Single-residue replacements in a nanobody directed at an acyl carrier protein

The starting design was a 126-residue nanobody that sat with its CDR2 and CDR3 loops against a strand and the neighbouring helices of an acyl carrier protein from Sphingomonadales. All structures were modelled, and every binding outcome is a prediction drawn from them rather than a measurement.

Target sequence: MTDRQPIFDSVLSQIAPFNKKGVELTEATTFAGDLEWDSLTVMDFVAAIEDEFDIIITMNMQAEIETVGQLVDAVAKLKG

Starting design: QVQLVESGGALVQPGGSLRLSCAASGFTVSGYVMRWYRQAPGKEREWVAAIAGPRGRTTYEDSVKGRFTISRDDARNTVYLQMNSLKPEDTAVYYCAAEELGDIALLRGGDDPDHWGQGTQVTVSS

Folding the sequences together gives this model.
């Protein structure tokens, strides 16, 4: 059984360098809306996630992931 | 129709270098997780290195990190493994393998890639 919490914590730590406005982070936080990230910031963040978890996230998958929780779910499912 | 052809394996002295090639046909290497594996006599096959994604993200097994470099030439549809500072322990048949890149994928060793090459023998001996 893969514990989802360590993945969530790691994702939050990867958001921190890009969270200039100090937005409160929950599973419902959106990258485009709440964090107000442009496409370049999203690309840099995705690269950091790929490095952290030794994974590749395709452009199609990036388009489907809108919230922090959705990203954590995708990573947890891959690792489980 | 899909084919992976490894080449470049040879006998080399300890401390030497070799470059392996994996020419792919029937698919585009940039759309796959491309990996090298190796199998020494009497041992289980082990993952060595991987490259994937549009940015060419790489990762390596710990014992080869700093000595081996995986790279990809998209124009030639070919993956390479540059092996430096070779040791007798690197003696093995080296296999190229391809796994179709889905929505999200692990870089490190899958046990069941979609396609395998035939292998190329690397022997490191004095």
């Amino acid at each position: 059984m893969t514990d989802r919490q360590p993945i969530f914590d790691s994702v939050l730590s990867q958001i921190a360098p890009f969270n200039k406005k100090g937005v409160e982070l929950t599973e419902a936080t959106t990258f485009a809306g709440d964090l107000e990230w442009d496409s370049l910031t999203v690309m840099d963040f995705v690269a950091a996630i790929e490095d952290e978890f030794d994974i590749i996230i395709t452009m199609n998958m990036q388009a489907e992931i809108e919230t922090v929780g959705q990203l954590v779910d995708a990573v947890a499912k891959l690792k489980g | 129709q899909v084919q992976l052809v490894e080449s470049g394996g040879a006998l080399v002295q300890p401390g030497g270098s070799l470059r392996l090639s994996c020419a792919a046909s029937g698919f585009t290497v940039s759309g796959y997780v491309m990996r090298w594996y190796r199998q020494a006599p009497g041992k289980e096959r082990e993952w060595v290195a991987a490259i994937a994604g549009p940015r060419g993200r790489t990762t390596y097994e710990d014992s080869v990190k700093g000595r081996f470099t995986i790279s990809r030439d998209d124009a030639r549809n070919t993956v390479y493994l540059q092996m430096n500072s070779l040791k007798p322990e690197d003696t093995a048949v080296y296999y190229c393998a391809a796994e179709e890149l889905g929505d999200i994928a692990l870089l490190r060793g899958g046990d069941d890639p979609d396609h395998w090459g035939q292998g190329t023998q690397v022997t490191v001996s004095s």

Residues are numbered sequentially along each chain, not by an antibody scheme. In CDR3, Asp103, Ala105 and Leu107 formed backbone hydrogen bonds with target Thr58, Ile56 and Asp54, respectively, while binder Ile104 lay in a hydrophobic patch. In CDR2, Arg55 and Arg57 formed salt bridges with target Glu50. Each design was compared with the parent sequence, meaning the best design up to that point.

Binder Ile104 to Thr gave a design expected to bind far more weakly than the starting one. Isoleucine had rested against target Ile55, Ile57, Met61, Ala74 and Leu78, whereas the variant could not be placed reliably. A smaller, polar side chain probably suited this nonpolar patch poorly.

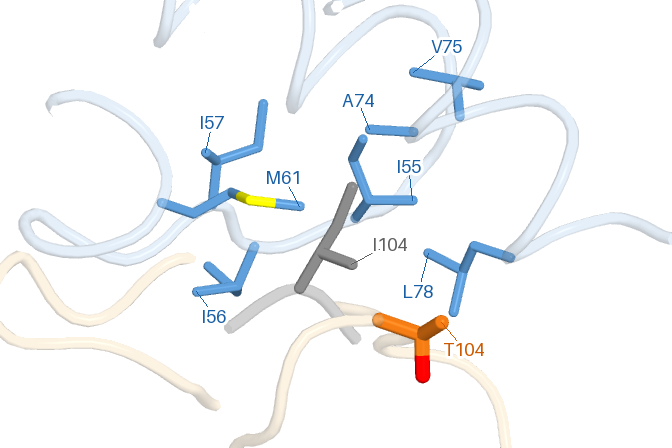
Ile104 to Thr, overlaid on the parent pose near target Ile57, Met61 and Leu78, with the old side chain gray, the new one orange and target residues blue. Here and below, any dashes link polar atoms that lie close in one sampled model; the discussion ignores those that don't recur across predictions.

The binder replacement Leu107 to Tyr seemed to hurt predicted binding severely. Leucine had lain against target Asp54 and Ile56, and with tyrosine no dependable arrangement emerged. The larger ring may not have fitted beside the paired backbones.

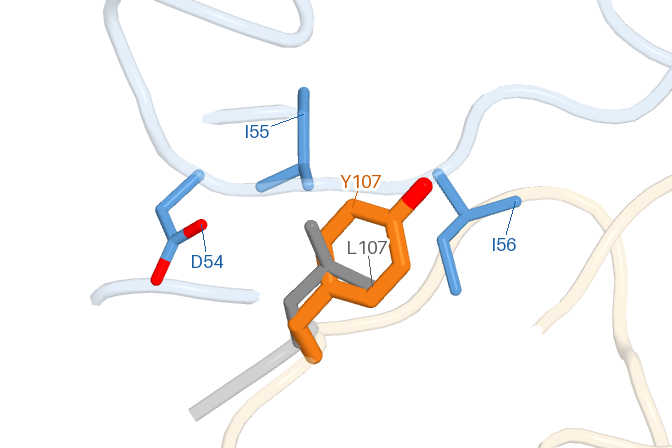
Leu107 to Tyr beside target Asp54, Ile55 and Ile56.

Carrying Arg57 to Ser, the binder was predicted to attach about as firmly as before. Arginine had formed salt bridges with target Glu50 and Asp51 and leaned on Ile56, which serine only grazed. Binder Ile104 also lost contact with target Met61. That these losses cost so little suggested that the arginine brought little net benefit.

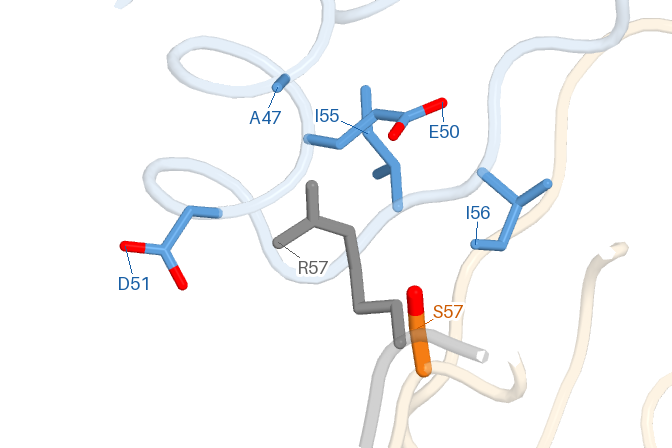
Arg57 to Ser near target Glu50, Asp51 and Ile56.

Asp103 to Tyr in the binder produced modelled binding roughly equivalent to that of the parent sequence. Tyrosine kept the backbone pairing with target Thr58 but lost a further hydrogen bond to it. It removed a like charge near target Glu64 and extended the packing from Met61 to Asn60, Glu64 and Ile65, while binder Arg108 replaced Leu107 in resting against target Asp54. Gains and losses may have cancelled, and the replacement was not kept.

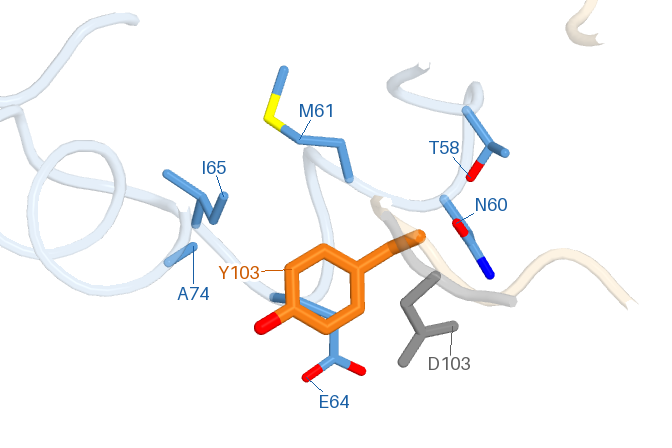
Asp103 to Tyr among target Thr58, Asn60, Met61, Glu64 and Ile65.

For binder Leu107 to Gly, binding was expected to be much weaker. Glycine removed the side chain that had covered target Asp54 and Ile56, and the binder's position became uncertain. Together with the tyrosine result, this pointed to a need for a medium-sized aliphatic residue.

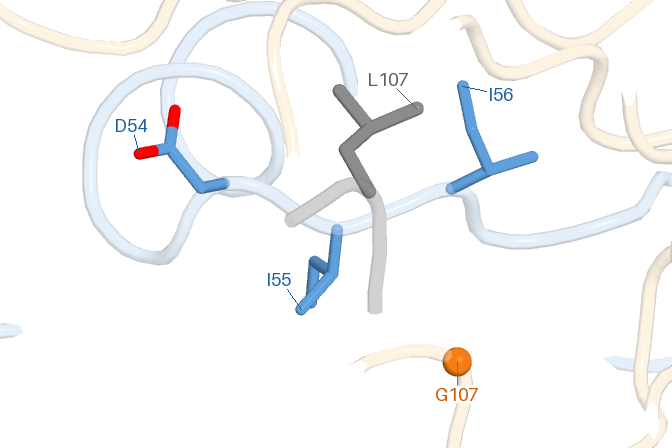
Leu107 to Gly, overlaid on the parent pose beside target Asp54, Ile55 and Ile56.

Changing binder Leu106 to Asp appeared to help predicted binding. Aspartate preserved leucine's contacts with target Leu78 and Lys79 and added a salt bridge to the lysine, while binder Arg108 came to rest on target Asp54. Charge pairing at the rim of the hydrophobic patch was the likely benefit. This design became the parent sequence.

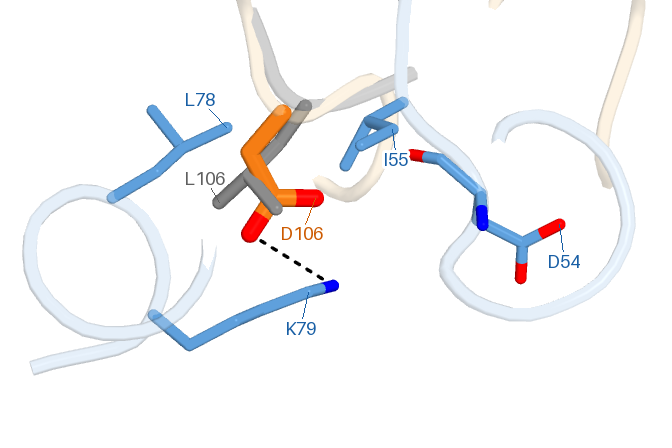
Leu106 to Asp next to target Leu78 and Lys79.

With Ala52 to Arg, the binder was predicted to hold far less firmly. This CDR2 alanine had only brushed target Ile56 in the parent sequence, and the variant yielded no trustworthy complex. There was probably too little room for a long, charged side chain.

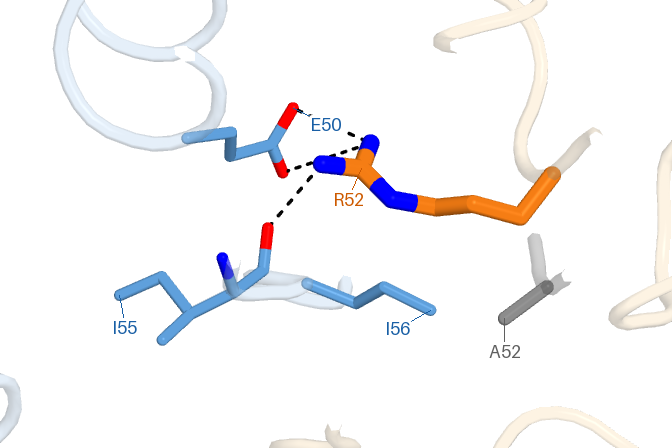
Ala52 to Arg near target Glu50, Ile55 and Ile56.

Binder Gly53 to Lys produced looser computed binding than the parent sequence. Glycine had lightly touched target Ile56, whereas lysine found no lasting partner, although binder Arg55 regained a salt bridge with target Glu50. The loop may depend on glycine's small size or backbone freedom.

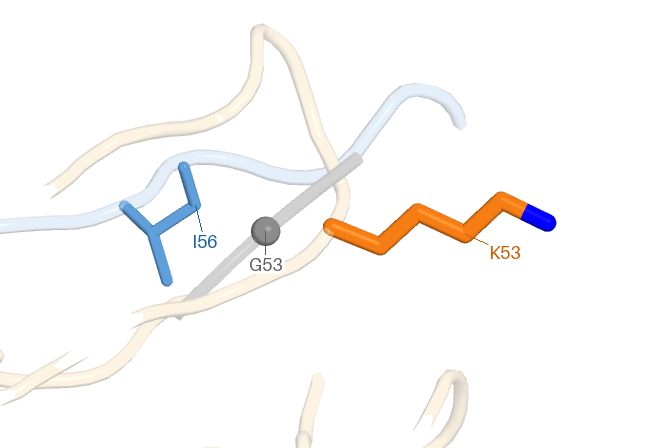
Gly53 to Lys beside target Ile56.

The design with binder Asp103 to His was expected to bind more weakly. Histidine retained the hydrogen bonds to target Thr58 and the contact with Met61, and it removed the negative charge near Glu64. The contacts therefore did not explain the decline.

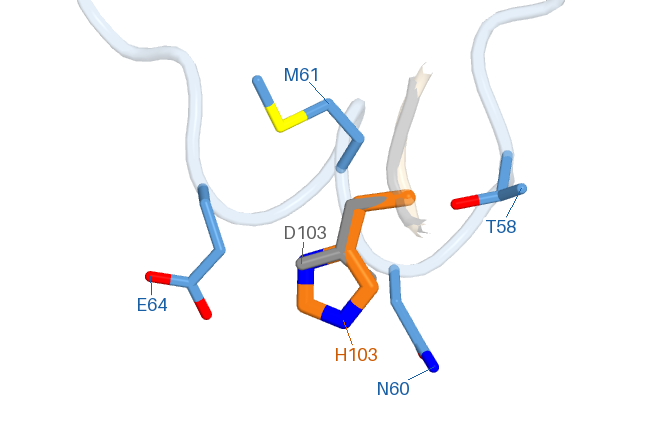
Asp103 to His near target Thr58, Met61 and Glu64.

Binder Leu107 to Gly, now made alongside Asp106, seemed to do great harm to predicted binding. Leucine had spanned target Asp54, Ile55 and Ile56, and without it the binder again had no reliable placement. The neighbouring salt bridge apparently could not make up for that packing.

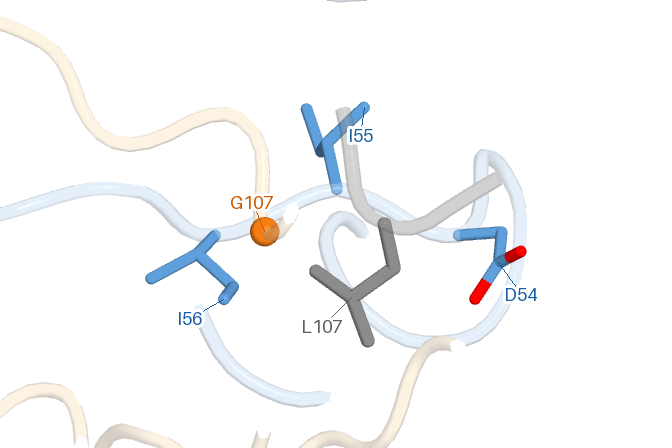
Leu107 to Gly next to target Asp54, Ile55 and Ile56.

Bearing Arg57 to Asn, the binder was predicted to attach far more firmly. Asparagine gave up the salt bridges to target Glu50 and Asp51, but hydrogen-bonded to Glu50 and stayed against Ile56. Binder Arg55 took over the pairing with both acids and settled on target Ala47. Asparagine may have relieved competition between neighbouring arginines while making contacts that serine had not. It was carried forward with Asp106.

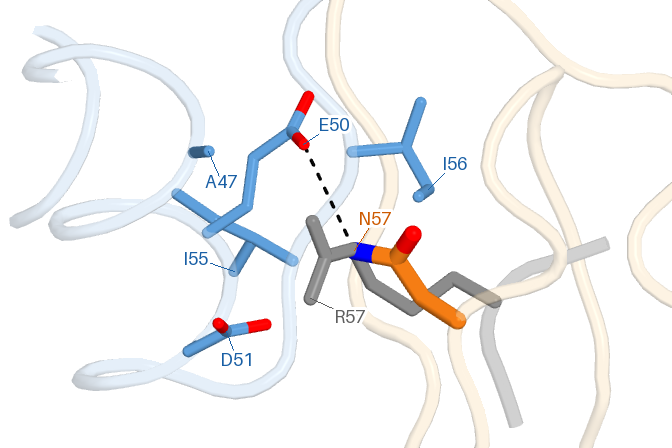
Arg57 to Asn among target Ala47, Glu50, Asp51 and Ile56.

Ile104 to Leu in the binder gave modelled binding on par with the new parent sequence. Both isomers contacted target Ile57, Met61, Ala74 and Leu78, so the patch seemed to tolerate different branching at the same size and hydrophobicity. Isoleucine was retained.

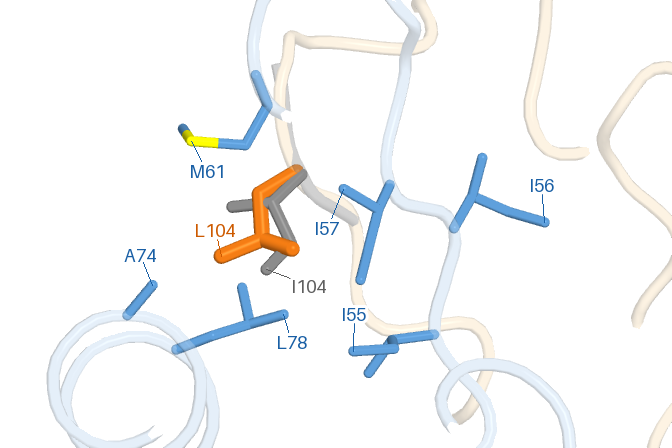
Ile104 to Leu against target Ile57, Met61, Ala74 and Leu78.

For binder Asp106 to Lys, the expectation was weaker binding. Lysine still reached target Leu78 but lost both the packing and the salt bridge with Lys79, and a hydrogen bond from binder Thr59 to target Asp54 disappeared. This reversal supported the inference that negative charge was what made aspartate useful.

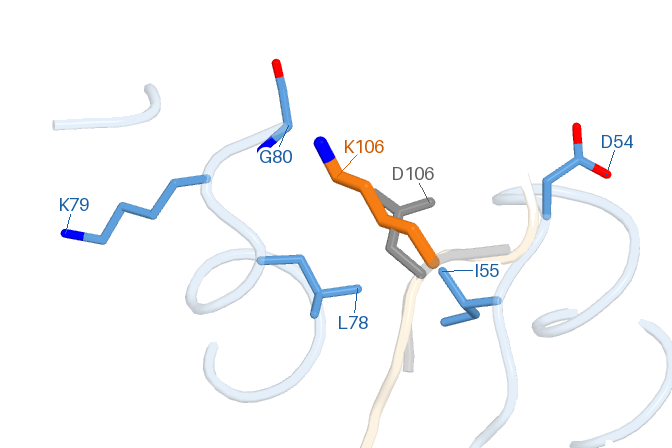
Asp106 to Lys near target Asp54, Leu78 and Lys79.

The binder replacement Leu101 to Arg appeared to weaken predicted binding sharply. This CDR3 leucine had lain across target Ile56 and Thr58, and the variant could not be positioned with confidence. A charged group was presumably a poor cover for this largely nonpolar surface.

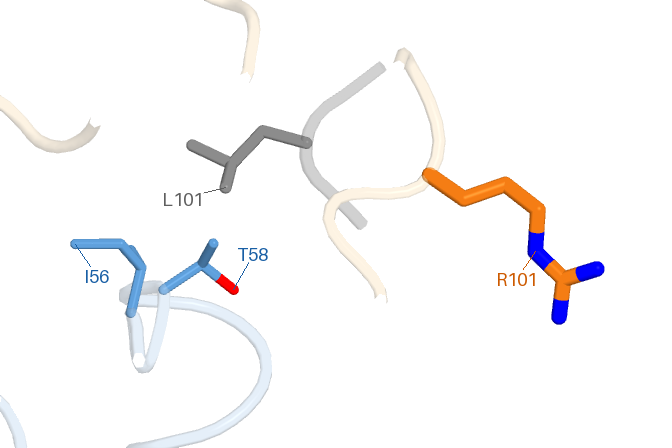
Leu101 to Arg, overlaid on the parent pose beside target Ile56 and Thr58.

Carrying Ile104 to Phe, the binder was expected to attach less firmly. The ring kept isoleucine's contacts with target Ile57, Met61, Ala74 and Leu78 and also reached Ile55 and Val75. The wider contact may have reflected crowding in a patch better matched to isoleucine or leucine.

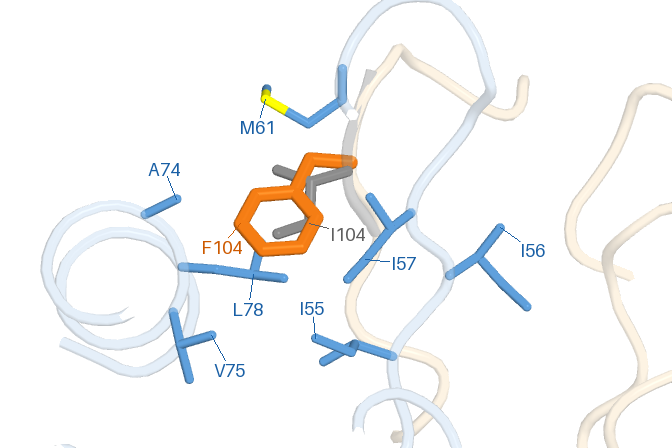
Ile104 to Phe among target Ile55, Ile57, Met61, Ala74, Val75 and Leu78.

Binder Ala105 to Trp produced much looser computed binding than the parent sequence. Either residue formed the backbone hydrogen bond with target Ile56, so the contacts offered no explanation. The bulky indole may have been hard to accommodate in the middle of the paired segment.

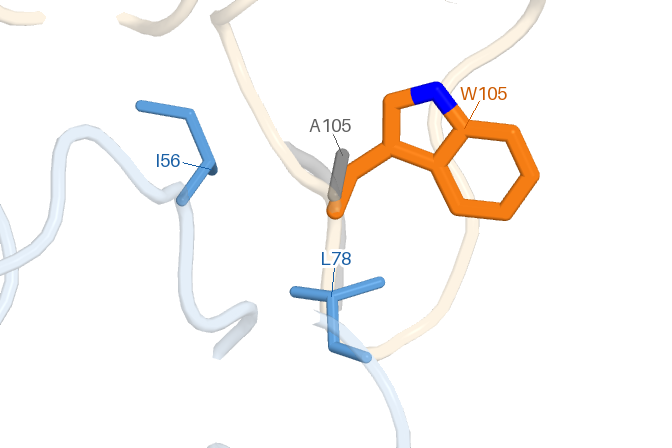
Ala105 to Trp near target Ile56 and Leu78.

Changing binder Gly102 to Pro seemed to improve predicted binding. Proline, like glycine, made only glancing contact with target Thr58, so no new interaction accounted for the gain. Its ring restricts the backbone and may have held CDR3 in a shape suited to pairing with the target strand. This design became the parent sequence.

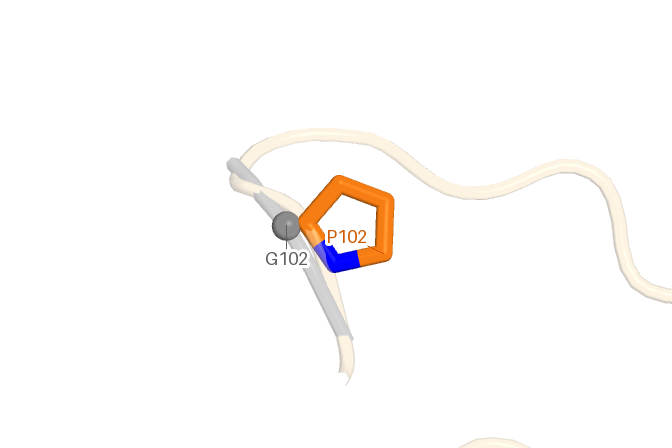
Gly102 to Pro, with no target residue near enough to be drawn.

The design with binder Ala105 to Gly was expected to bind more weakly than that parent. The backbone bond to target Ile56 survived, binder Asp103 gained a hydrogen bond to target Thr58, and binder Ile104 reached target Ile55. However, binder Asn57 and Asp106 no longer packed against target Ile56 and Lys79, respectively. Alanine may offer a balance between the flexibility of glycine and the bulk of tryptophan.

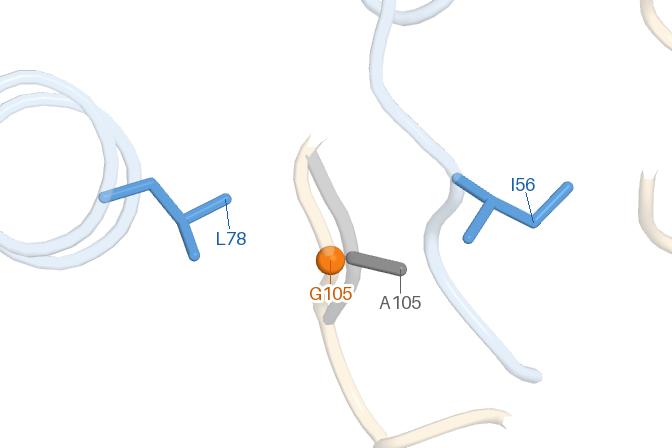
Ala105 to Gly near target Ile56 and Leu78.

With Gly53 to Arg, the binder was predicted to attach far less firmly. Where glycine had merely skimmed target Ile56, arginine lay against it and formed a salt bridge with Glu50. Binder Arg55, however, lost its own bridge to target Glu50, along with its hydrogen bond and packing at Ala47. As with lysine, a long side chain in place of glycine may have disturbed the loop.

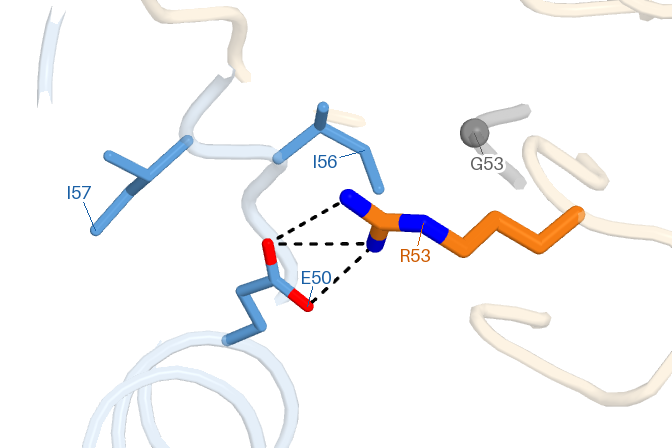
Gly53 to Arg beside target Glu50, Ile56 and Ile57.

The best design overall combined the binder replacements Leu106 to Asp, Arg57 to Asn and Gly102 to Pro. Its interface was modelled with confidence, and it was predicted to bind far better than the starting design.

Final design: QVQLVESGGALVQPGGSLRLSCAASGFTVSGYVMRWYRQAPGKEREWVAAIAGPRGNTTYEDSVKGRFTISRDDARNTVYLQMNSLKPEDTAVYYCAAEELPDIADLRGGDDPDHWGQGTQVTVSS

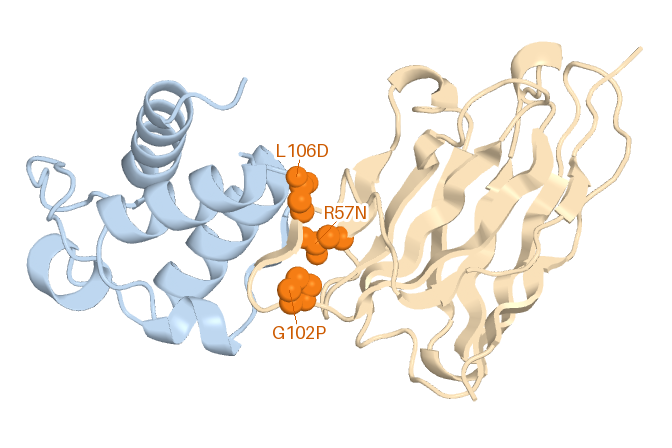
The whole final complex, with the target pale blue, the binder pale orange and the side chains that differ from the start as orange spheres.

Taken together, the predictions favored a binder whose CDR3 backbone paired with target Asp54, Ile56 and Thr58, supported by medium-sized aliphatic side chains: leucine at binder positions 101 and 107, and isoleucine or leucine at 104. Around this core they favored proline at 102, aspartate or tyrosine at 103, alanine at 105, and aspartate at 106 facing target Lys79. In CDR2 they favored small residues at 52 and 53 and asparagine at 57, with binder Arg55 engaging target Glu50 and Asp51. They disfavored long, positively charged side chains at binder positions 52, 53, 101 and 106, histidine at 103, a small polar or an aromatic residue at 104, and either glycine or a large ring at 105 and 107.